# Reading the interface of a minibinder and a spikemoss protein

The target was a putative gamma-glutamylcyclotransferase from *Selaginella moellendorffii*. Its binding site was mostly helical, with aliphatic and aromatic side chains lying among charged residues and loop segments.

Target sequence: MANGNVFVYGTLLADEIVRILIKRVPSSCDAVLADYHRFSVRNRVYPGATYRKGDRIKGKKVLLDLTHEELQVMDDFEGEEYKRLTVEPCLLDQSITLTAFVYVWGDPEDKDLFGSWDYEVKLFRIFVSFFLRSSFQEWRSNDLERYEAMCEEYMDTGINVT

The binder was a 66-residue miniprotein with three helices.

Starting sequence: SDDDDEEDKRDRKALKAFLLFTQEAIDYEENGGDPEILEKLKLIAGALFEYLVSKYPGLAKLFPNY

A model of the two together, with the target as the first chain:
Amino acid sequence: MANGNVFVYGTLLADEIVRILIKRVPSSCDAVLADYHRFSVRNRVYPGATYRKGDRIKGKKVLLDLTHEELQVMDDFEGEEYKRLTVEPCLLDQSITLTAFVYVWGDPEDKDLFGSWDYEVKLFRIFVSFFLRSSFQEWRSNDLERYEAMCEEYMDTGINVT
Amino acid sequence: SDDDDEEDKRDRKALKAFLLFTQEAIDYEENGGDPEILEKLKLIAGALFEYLVSKYPGLAKLFPNY
Repeated sequence: MANGNVFVYGTLLADEIVRILIKRVPSSCDAVLADYHRFSVRNRVYPGATYRKGDRIKGKKVLLDLTHEELQVMDDFEGEEYKRLTVEPCLLDQSITLTAFVYVWGDPEDKDLFGSWDYEVKLFRIFVSFFLRSSFQEWRSNDLERYEAMCEEYMDTGINVT
Repeated sequence: SDDDDEEDKRDRKALKAFLLFTQEAIDYEENGGDPEILEKLKLIAGALFEYLVSKYPGLAKLFPNY
């Protein structure tokens, strides 16, 4: 019964996100992925990693023992912007490497990749908290079906971000 | 069970939609977009967040100031 490991460096670092996706928080180990760089992505709150010989993604983690079904959920969540590759991150103690998957940015030469993603998650958290507070009181009553309809309307109408 | 699977799929779609609409709202405001459309994006993201927090209270810890 072969499970897979996943090296995570962005939104999947948050246990709260992982729990929503797969209904548990897998055991994890701190790790380093050699020859990759974690870029900011223009107009995205989440990062994209791609191959960069000599660079390292340090101090991040490998989620351990994900099932095939859980990996399918991760694939669906990452969507078409990312590509799943097999890599061998080094555990923080550097005595052990593991075979793991990583979700890299689909186009390694994308012009929207820039800099390093160090603080985009922090800005995302602050921004969302500010905006969601202003909406919260109005929404509290029996609006679950209403939010689902609004969500479907936007998804179906193809509203584009430019 | 089938009911649990459908509920899980809905929750994952809601999470993805929340992140996408939040992303669009941030980008739209930074580019000086139409305030009426920005308000709609914020309402949708807010509704998704409230739904998700009602089931996954830990999510609120990622977004202090609620």

All structures and binding outcomes described here came from computation, and none from experiment. Each trial added mutations to the best binder so far, called the baseline.

## Helix 1 and the helices behind it

Trial 1 combined p.Arg12Leu with p.Leu43Asp, and predicted affinity was far lower. On binder helix 1, Arg12 had hydrogen-bonded to the backbone of target Leu21 and rested against target Leu21 and Val73. Leu43, on helix 2, had only grazed target Ser135. Leucine's side chain cannot hydrogen-bond, a plausible cost, but the variant had no reliable bound model to inspect.

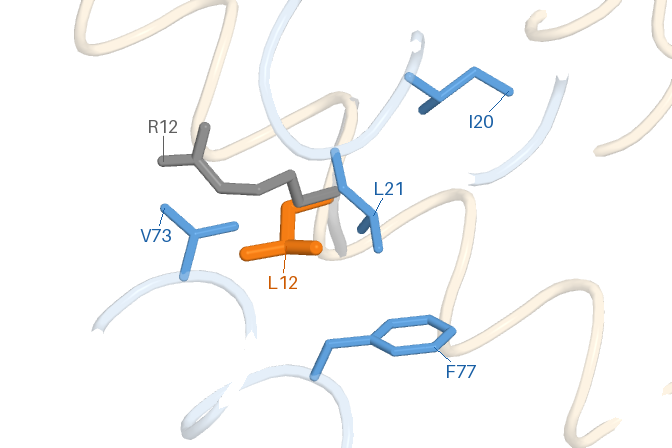
Mutation p.Arg12Leu is overlaid on the earlier pose, with the old side chain gray, the new one orange, and target Ile20, Leu21, Val73 and Phe77 blue. Throughout, dashed lines are the polar contacts of just the one model drawn; the text goes by what most predictions agree on, which may be fewer bonds.

In trial 2, p.Leu48Lys and p.Leu59Asp were predicted to impair binding severely. Binder Leu48 had lain against target Tyr147 and Cys151, and Leu59, on helix 3, against target Ile20. No dependable pose emerged, perhaps because charges are costly to bury against such nonpolar surfaces.

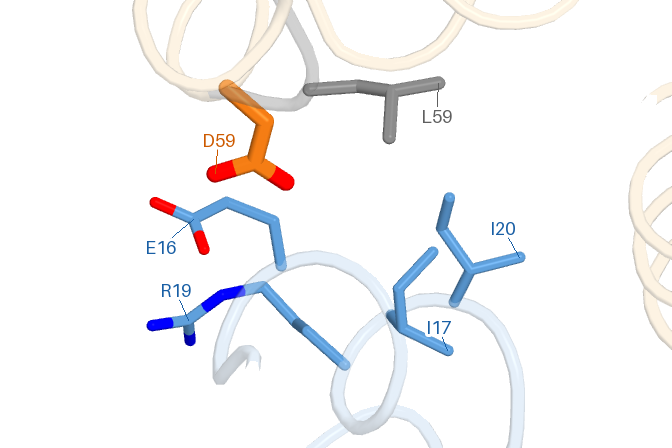
Mutation p.Leu59Asp is overlaid on the earlier pose near target Glu16, Ile17, Arg19 and Ile20.

Trial 3, carrying p.Arg12Leu, p.Phe21Met, p.Ala47Glu and p.Lys61Met, greatly underperformed in silico and could not be placed reliably. It again removed the binder's Arg12 hydrogen bond. Binder Phe21 had also met target Tyr154, while Lys61 had brushed target Glu16. Binder Ala47 had fitted against target Trp139 and Tyr147, a potentially awkward setting for glutamate.

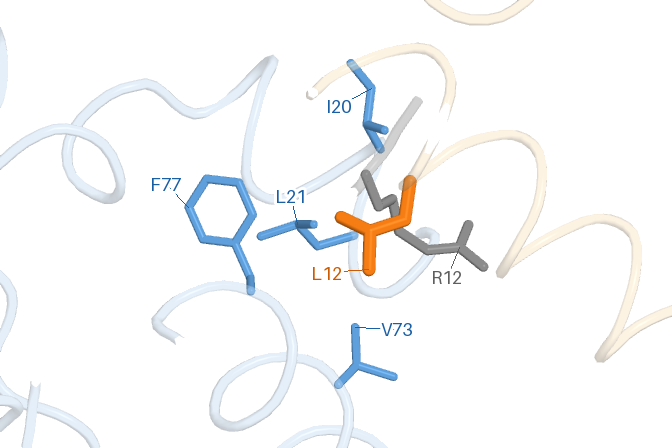
Mutation p.Arg12Leu appears with target Ile20, Leu21, Val73 and Phe77.

With p.Glu24Leu and p.Leu48Asn in trial 4, the modelled interaction got stronger, and both entered the baseline. Binder Glu24 had skimmed target Val161, and Leu48 had met target Tyr147 and Cys151, yet neither replacement held a steady contact. The binder shifted, bringing its Leu52 onto target Ile20 and giving up helix 2 contacts with target Phe131, Leu132 and Met150. The benefit may therefore have come from repositioning.

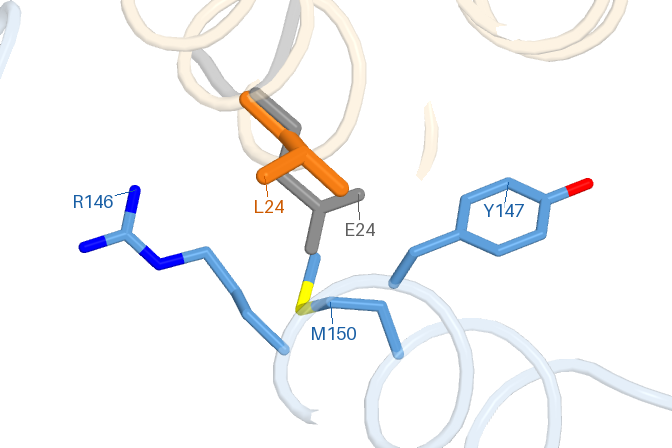
Mutation p.Glu24Leu appears near target Arg146, Tyr147 and Met150, with the old binder overlaid on the new pose.

Trial 5 introduced p.Asp11Leu, p.Leu15Phe, p.Lys40Thr and p.Lys61Phe, which were predicted to diminish binding sharply. Binder Asp11 had formed a salt bridge with target Lys23, which leucine cannot do. Binder Leu15 had nestled among target Ile17, Ile20, Leu21 and Phe77, where a ring may have been too bulky. The two lysines had made little or no contact, and the variant's pose was uncertain.

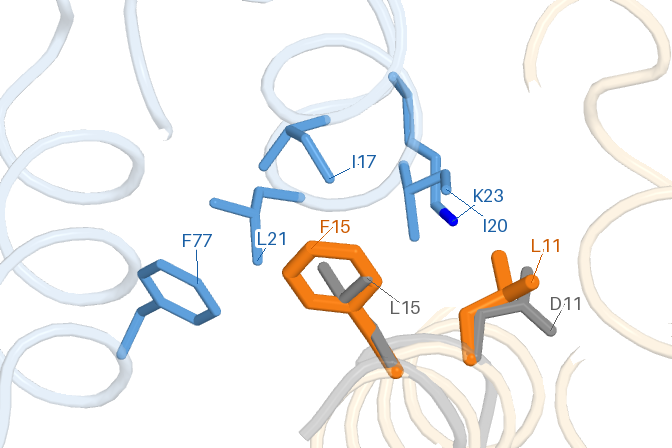
Mutations p.Leu15Phe and p.Asp11Leu are overlaid on the earlier pose near target Ile17, Ile20, Leu21, Lys23 and Phe77.

## The binder's loops and flanking helices

In trial 6, p.Gly32Tyr and p.Phe63Ile lowered predicted affinity. The new loop tyrosine only grazed target Gln137, where glycine had had no steady partner. On helix 3, binder Phe63 had touched target Leu123 and Phe127, whereas isoleucine met target Phe127 and Phe131. The pose moved, and binder Gln23 lost its hydrogen bond to the backbone of target Asn43, possibly contributing to the decline.

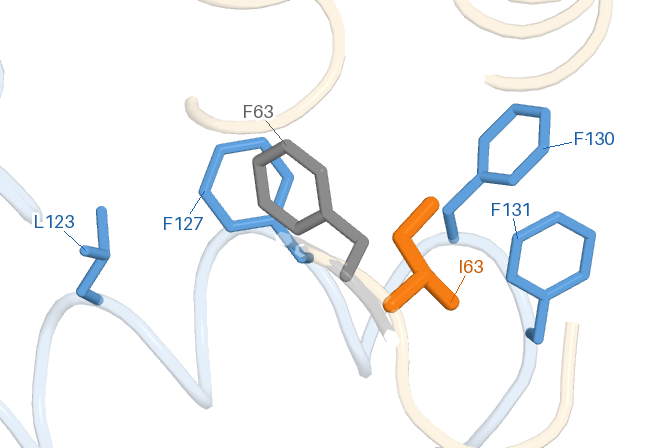
Mutation p.Phe63Ile appears with target Leu123, Phe127, Phe130 and Phe131.

Trial 7 paired p.Ala17Val with p.Lys40Arg and underperformed in silico. Neither position contacted the target steadily, before or after. The effect seemed indirect: binder Arg12 lost its hydrogen bond to target Leu21, and binder Phe63 left target Phe127.

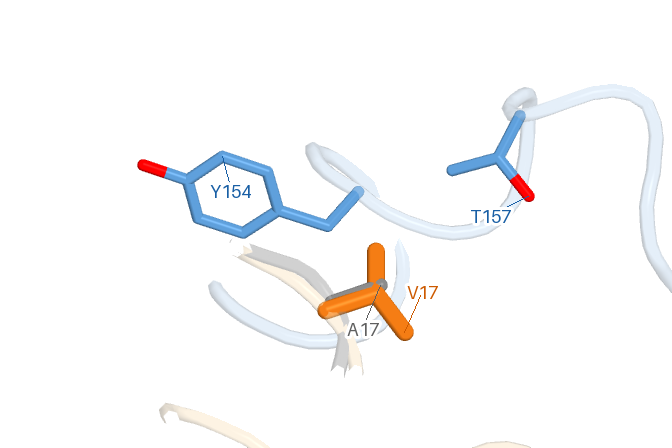
Mutation p.Ala17Val appears with target Tyr154 and Thr157.

After p.Asp27Asn and p.Tyr66Phe in trial 8, predicted affinity was essentially unchanged, so the baseline stood. Binder residue 27 stayed against target Asn43 and added a hydrogen bond to its backbone. The binder's terminal ring moved from target Phe127 and Phe131 to Ser129, Leu132 and Phe136. In the shifted pose, binder Gln23 lost its own bond to target Asn43, so gains and losses may have cancelled.

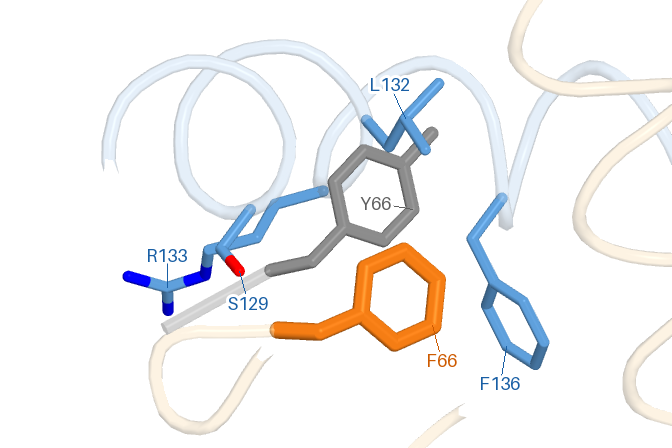
Mutation p.Tyr66Phe appears near target Ser129, Leu132, Arg133 and Phe136, with the old binder overlaid on the new pose.

Trial 9 brought p.Gly33Ser and p.Lys40Leu, and the modelled interaction got much weaker, with no trustworthy pose. Neither the binder's loop glycine nor its helix 2 lysine had held a steady target contact, so contacts did not explain the result.

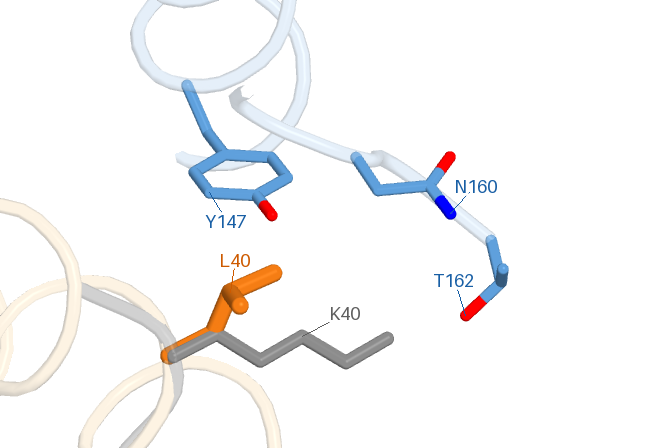
Mutation p.Lys40Leu is overlaid on the earlier pose near target Tyr147, Asn160 and Thr162.

In trial 10, p.Tyr56Trp and p.Leu59Phe were predicted to impair binding greatly. Binder Tyr56 and Leu59 had both leaned on target Ile20, and the tyrosine had hydrogen-bonded to target Lys23. Larger side chains may have crowded this patch, although no reliable complex was available to confirm it.

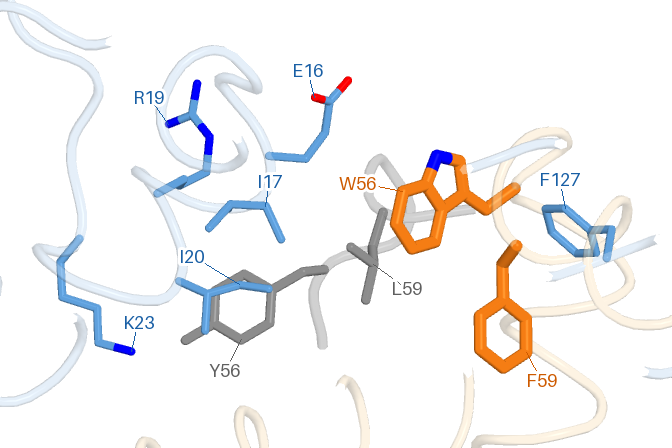
Mutations p.Tyr56Trp and p.Leu59Phe are overlaid on the earlier pose near target Glu16, Ile20, Lys23 and Phe127.

With p.Asn31Thr and p.Lys61Leu in trial 11, predicted affinity was far lower and the pose unresolved. Binder Asn31 had lacked a steady partner, and Lys61 had only brushed target Glu16, so contacts explained little. Every nonpolar replacement of binder Lys61 had accompanied a large loss, suggesting a role for its charge, but none was tested alone.

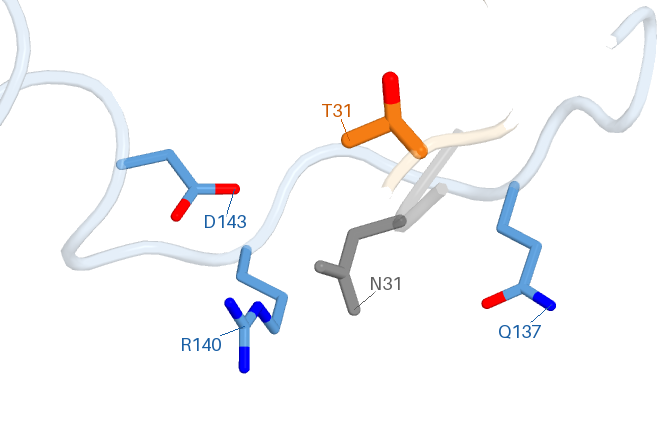
Mutation p.Asn31Thr is overlaid on the earlier pose near target Gln137, Arg140 and Asp143.

## Helix 1 and the target's Asn43 to Tyr46 loop

Trial 12 combined p.Leu19Phe, p.Gln23Asn, p.Leu41Tyr and p.Pro64Met, outperformed the baseline in silico and replaced it. Binder Leu19 had touched target Phe77, and in the shifted pose phenylalanine also reached target Thr11, Ile17, Val45 and Tyr46. The shorter amide at binder position 23 exchanged a hydrogen bond to the backbone of target Asn43 for bonds to the target's Val45 backbone and Tyr46. Binder position 41 still had no steady partner, and position 64 still skimmed target Phe127. Fuller packing and better placed hydrogen bonds were thus the likeliest explanation, though no mutation was isolated.

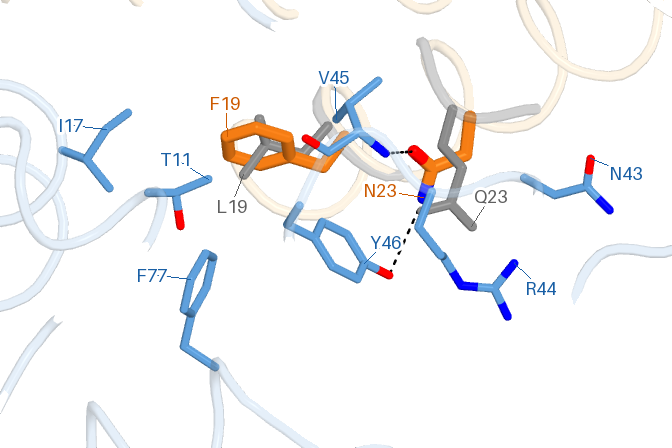
Mutations p.Gln23Asn and p.Leu19Phe appear near target Thr11, Ile17, Asn43, Val45, Tyr46 and Phe77, with the old binder overlaid on the new pose.

In trial 13, p.Phe21Tyr and p.Thr22Leu left the modelled interaction about as strong and were not kept. Binder Phe21 had rested on target Tyr154 and Ile159, whereas the more polar tyrosine found no steady partner. Binder residue 22 moved from target Ile126 and Phe130 to Val45. The pose shifted and salt bridges to target Glu148 and Arg125 disappeared, so contacts did not readily explain the tie.

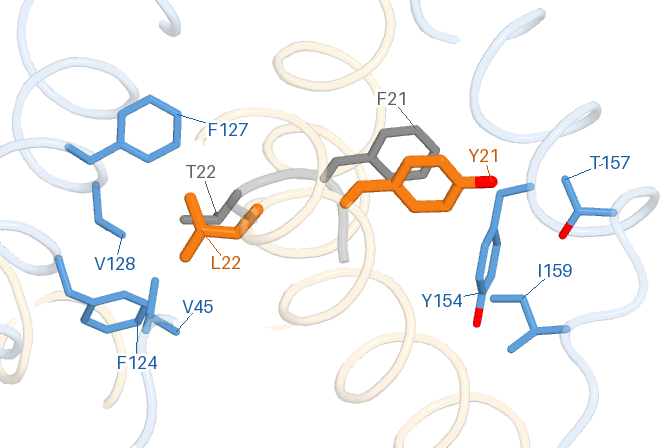
Mutations p.Thr22Leu and p.Phe21Tyr appear with target Val45, Phe124, Phe127, Tyr154 and Ile159.

Trial 14 introduced p.Asp27Gly and p.Leu62Val, which were predicted to improve binding and were carried forward. Binder Asp27 had hydrogen-bonded to target Asn43, which glycine scarcely reached. On helix 3, the smaller valine kept leucine's contact with target Ala14 and added target Glu16, while binder Met64 settled onto target Phe127. A better seat for that helix may have outweighed contacts lost elsewhere.

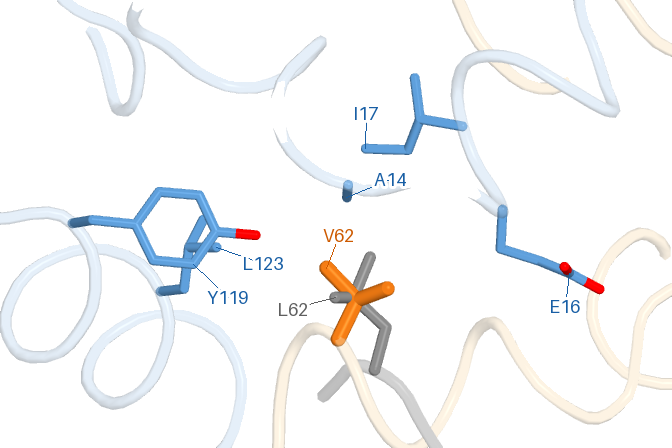
Mutation p.Leu62Val appears with target Ala14, Glu16, Ile17, Tyr119 and Leu123.

## Helix 3 and the surrounding polar contacts

With p.Gly27Lys and p.Leu59Lys in trial 15, the modelled interaction got far weaker. Binder Lys27 reached target Asn43, while binder residue 59 left target Ile20 for Glu16. Binder Phe63 also lost target Leu123 and Ile126. Aspartate, phenylalanine and lysine at position 59 had each accompanied a large decline, suggesting that both leucine's size and its nonpolar character mattered.

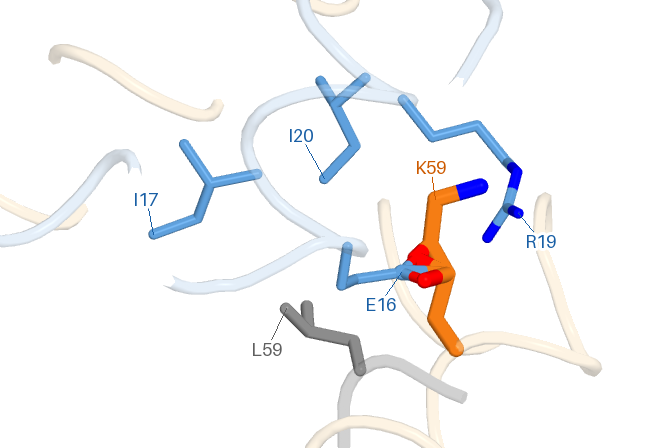
Mutation p.Leu59Lys appears with target Glu16, Ile17, Arg19 and Ile20.

In trial 16, p.Asp11Ser, p.Leu43Gln, p.Ile44Val and p.Phe63Leu were predicted to diminish binding. Neutral serine gave up the salt bridge to target Lys23, and binder residue 63 kept target Leu123 but traded Ile126 for Phe127. On helix 2, Gln43 hydrogen-bonded to target Tyr147, whereas leucine had only grazed target Trp139, and Val44 retained target Tyr147 and Met150. The new bond apparently did not offset the losses.

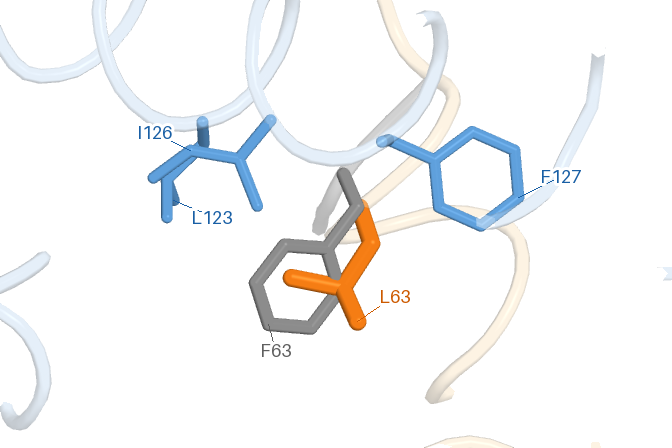
Mutation p.Phe63Leu appears with target Leu123, Ile126 and Phe127.

Trial 17, with p.Glu39Gln and p.Tyr66His, roughly matched the baseline in silico and was not retained. Binder residue 39 lost faint contacts with target Arg133 and Ser135, and the binder's terminal residue moved from target Phe124 to Glu120. Both positions seemed tolerant of these changes.

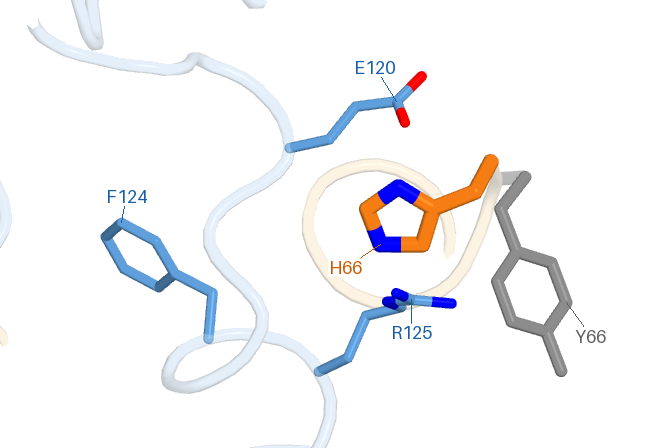
Mutation p.Tyr66His appears with target Glu120, Phe124 and Arg125.

Following p.Asn23Ser and p.Glu50Lys in trial 18, predicted affinity was about the same, and the baseline remained. Serine kept the hydrogen bond to the backbone of target Val45 but lost the one to target Tyr46. Binder Lys50 lay against target Trp139, whereas glutamate had brushed target Arg140. New packing against target Phe127 and Phe131 in the shifted pose may have compensated.

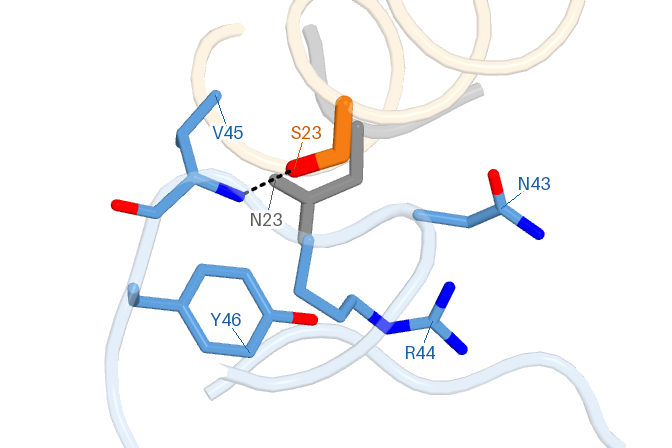
Mutation p.Asn23Ser appears with target Asn43, Arg44, Val45 and Tyr46.

## The interface as a whole

The best design came from trial 14, with predicted affinity far higher than at the start. It carried p.Leu19Phe, p.Gln23Asn, p.Glu24Leu, p.Asp27Gly, p.Leu41Tyr, p.Leu48Asn, p.Leu62Val and p.Pro64Met.

Final sequence: SDDDDEEDKRDRKALKAFFLFTNLAIGYEENGGDPEILEKYKLIAGANFEYLVSKYPGLAKVFMNY

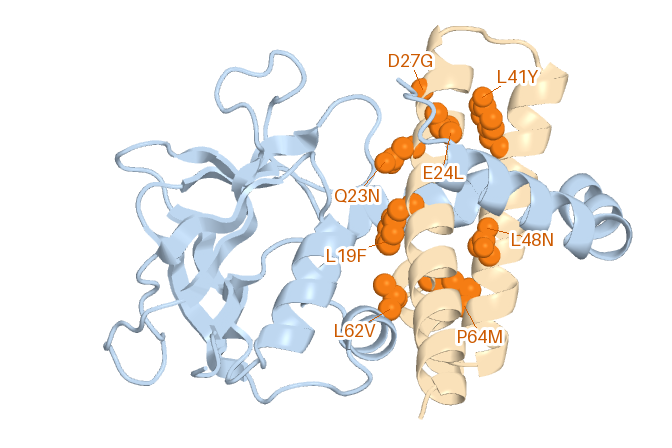
The whole final complex shows the target in pale blue and the binder in pale orange, with side chains that differ from the start as orange spheres.

Because mutations always came in groups, the preferences of single positions remained inferences. On binder helix 1, the predictions favored leucine at 15 against target Ile20, Leu21 and Phe77, and phenylalanine at 19 reaching target Ile17, Tyr46 and Phe77. They also favored a short polar side chain at 23, able to hydrogen-bond to the backbone of target Val45. Beside this core, they favored an acidic residue at binder position 11 for target Lys23 and arginine at 12 for the backbone of target Leu21.

Further along the binder, the favored arrangement put Tyr56 and Leu59 on target Ile20, a compact Val62 by target Ala14 and Glu16, and an aromatic Phe63 on target Leu123 and Ile126. The predictions argued against charge or extra bulk at binder position 59, against removing the polar contacts at 11 and 12, and, more tentatively, against replacing binder Lys40 or Lys61.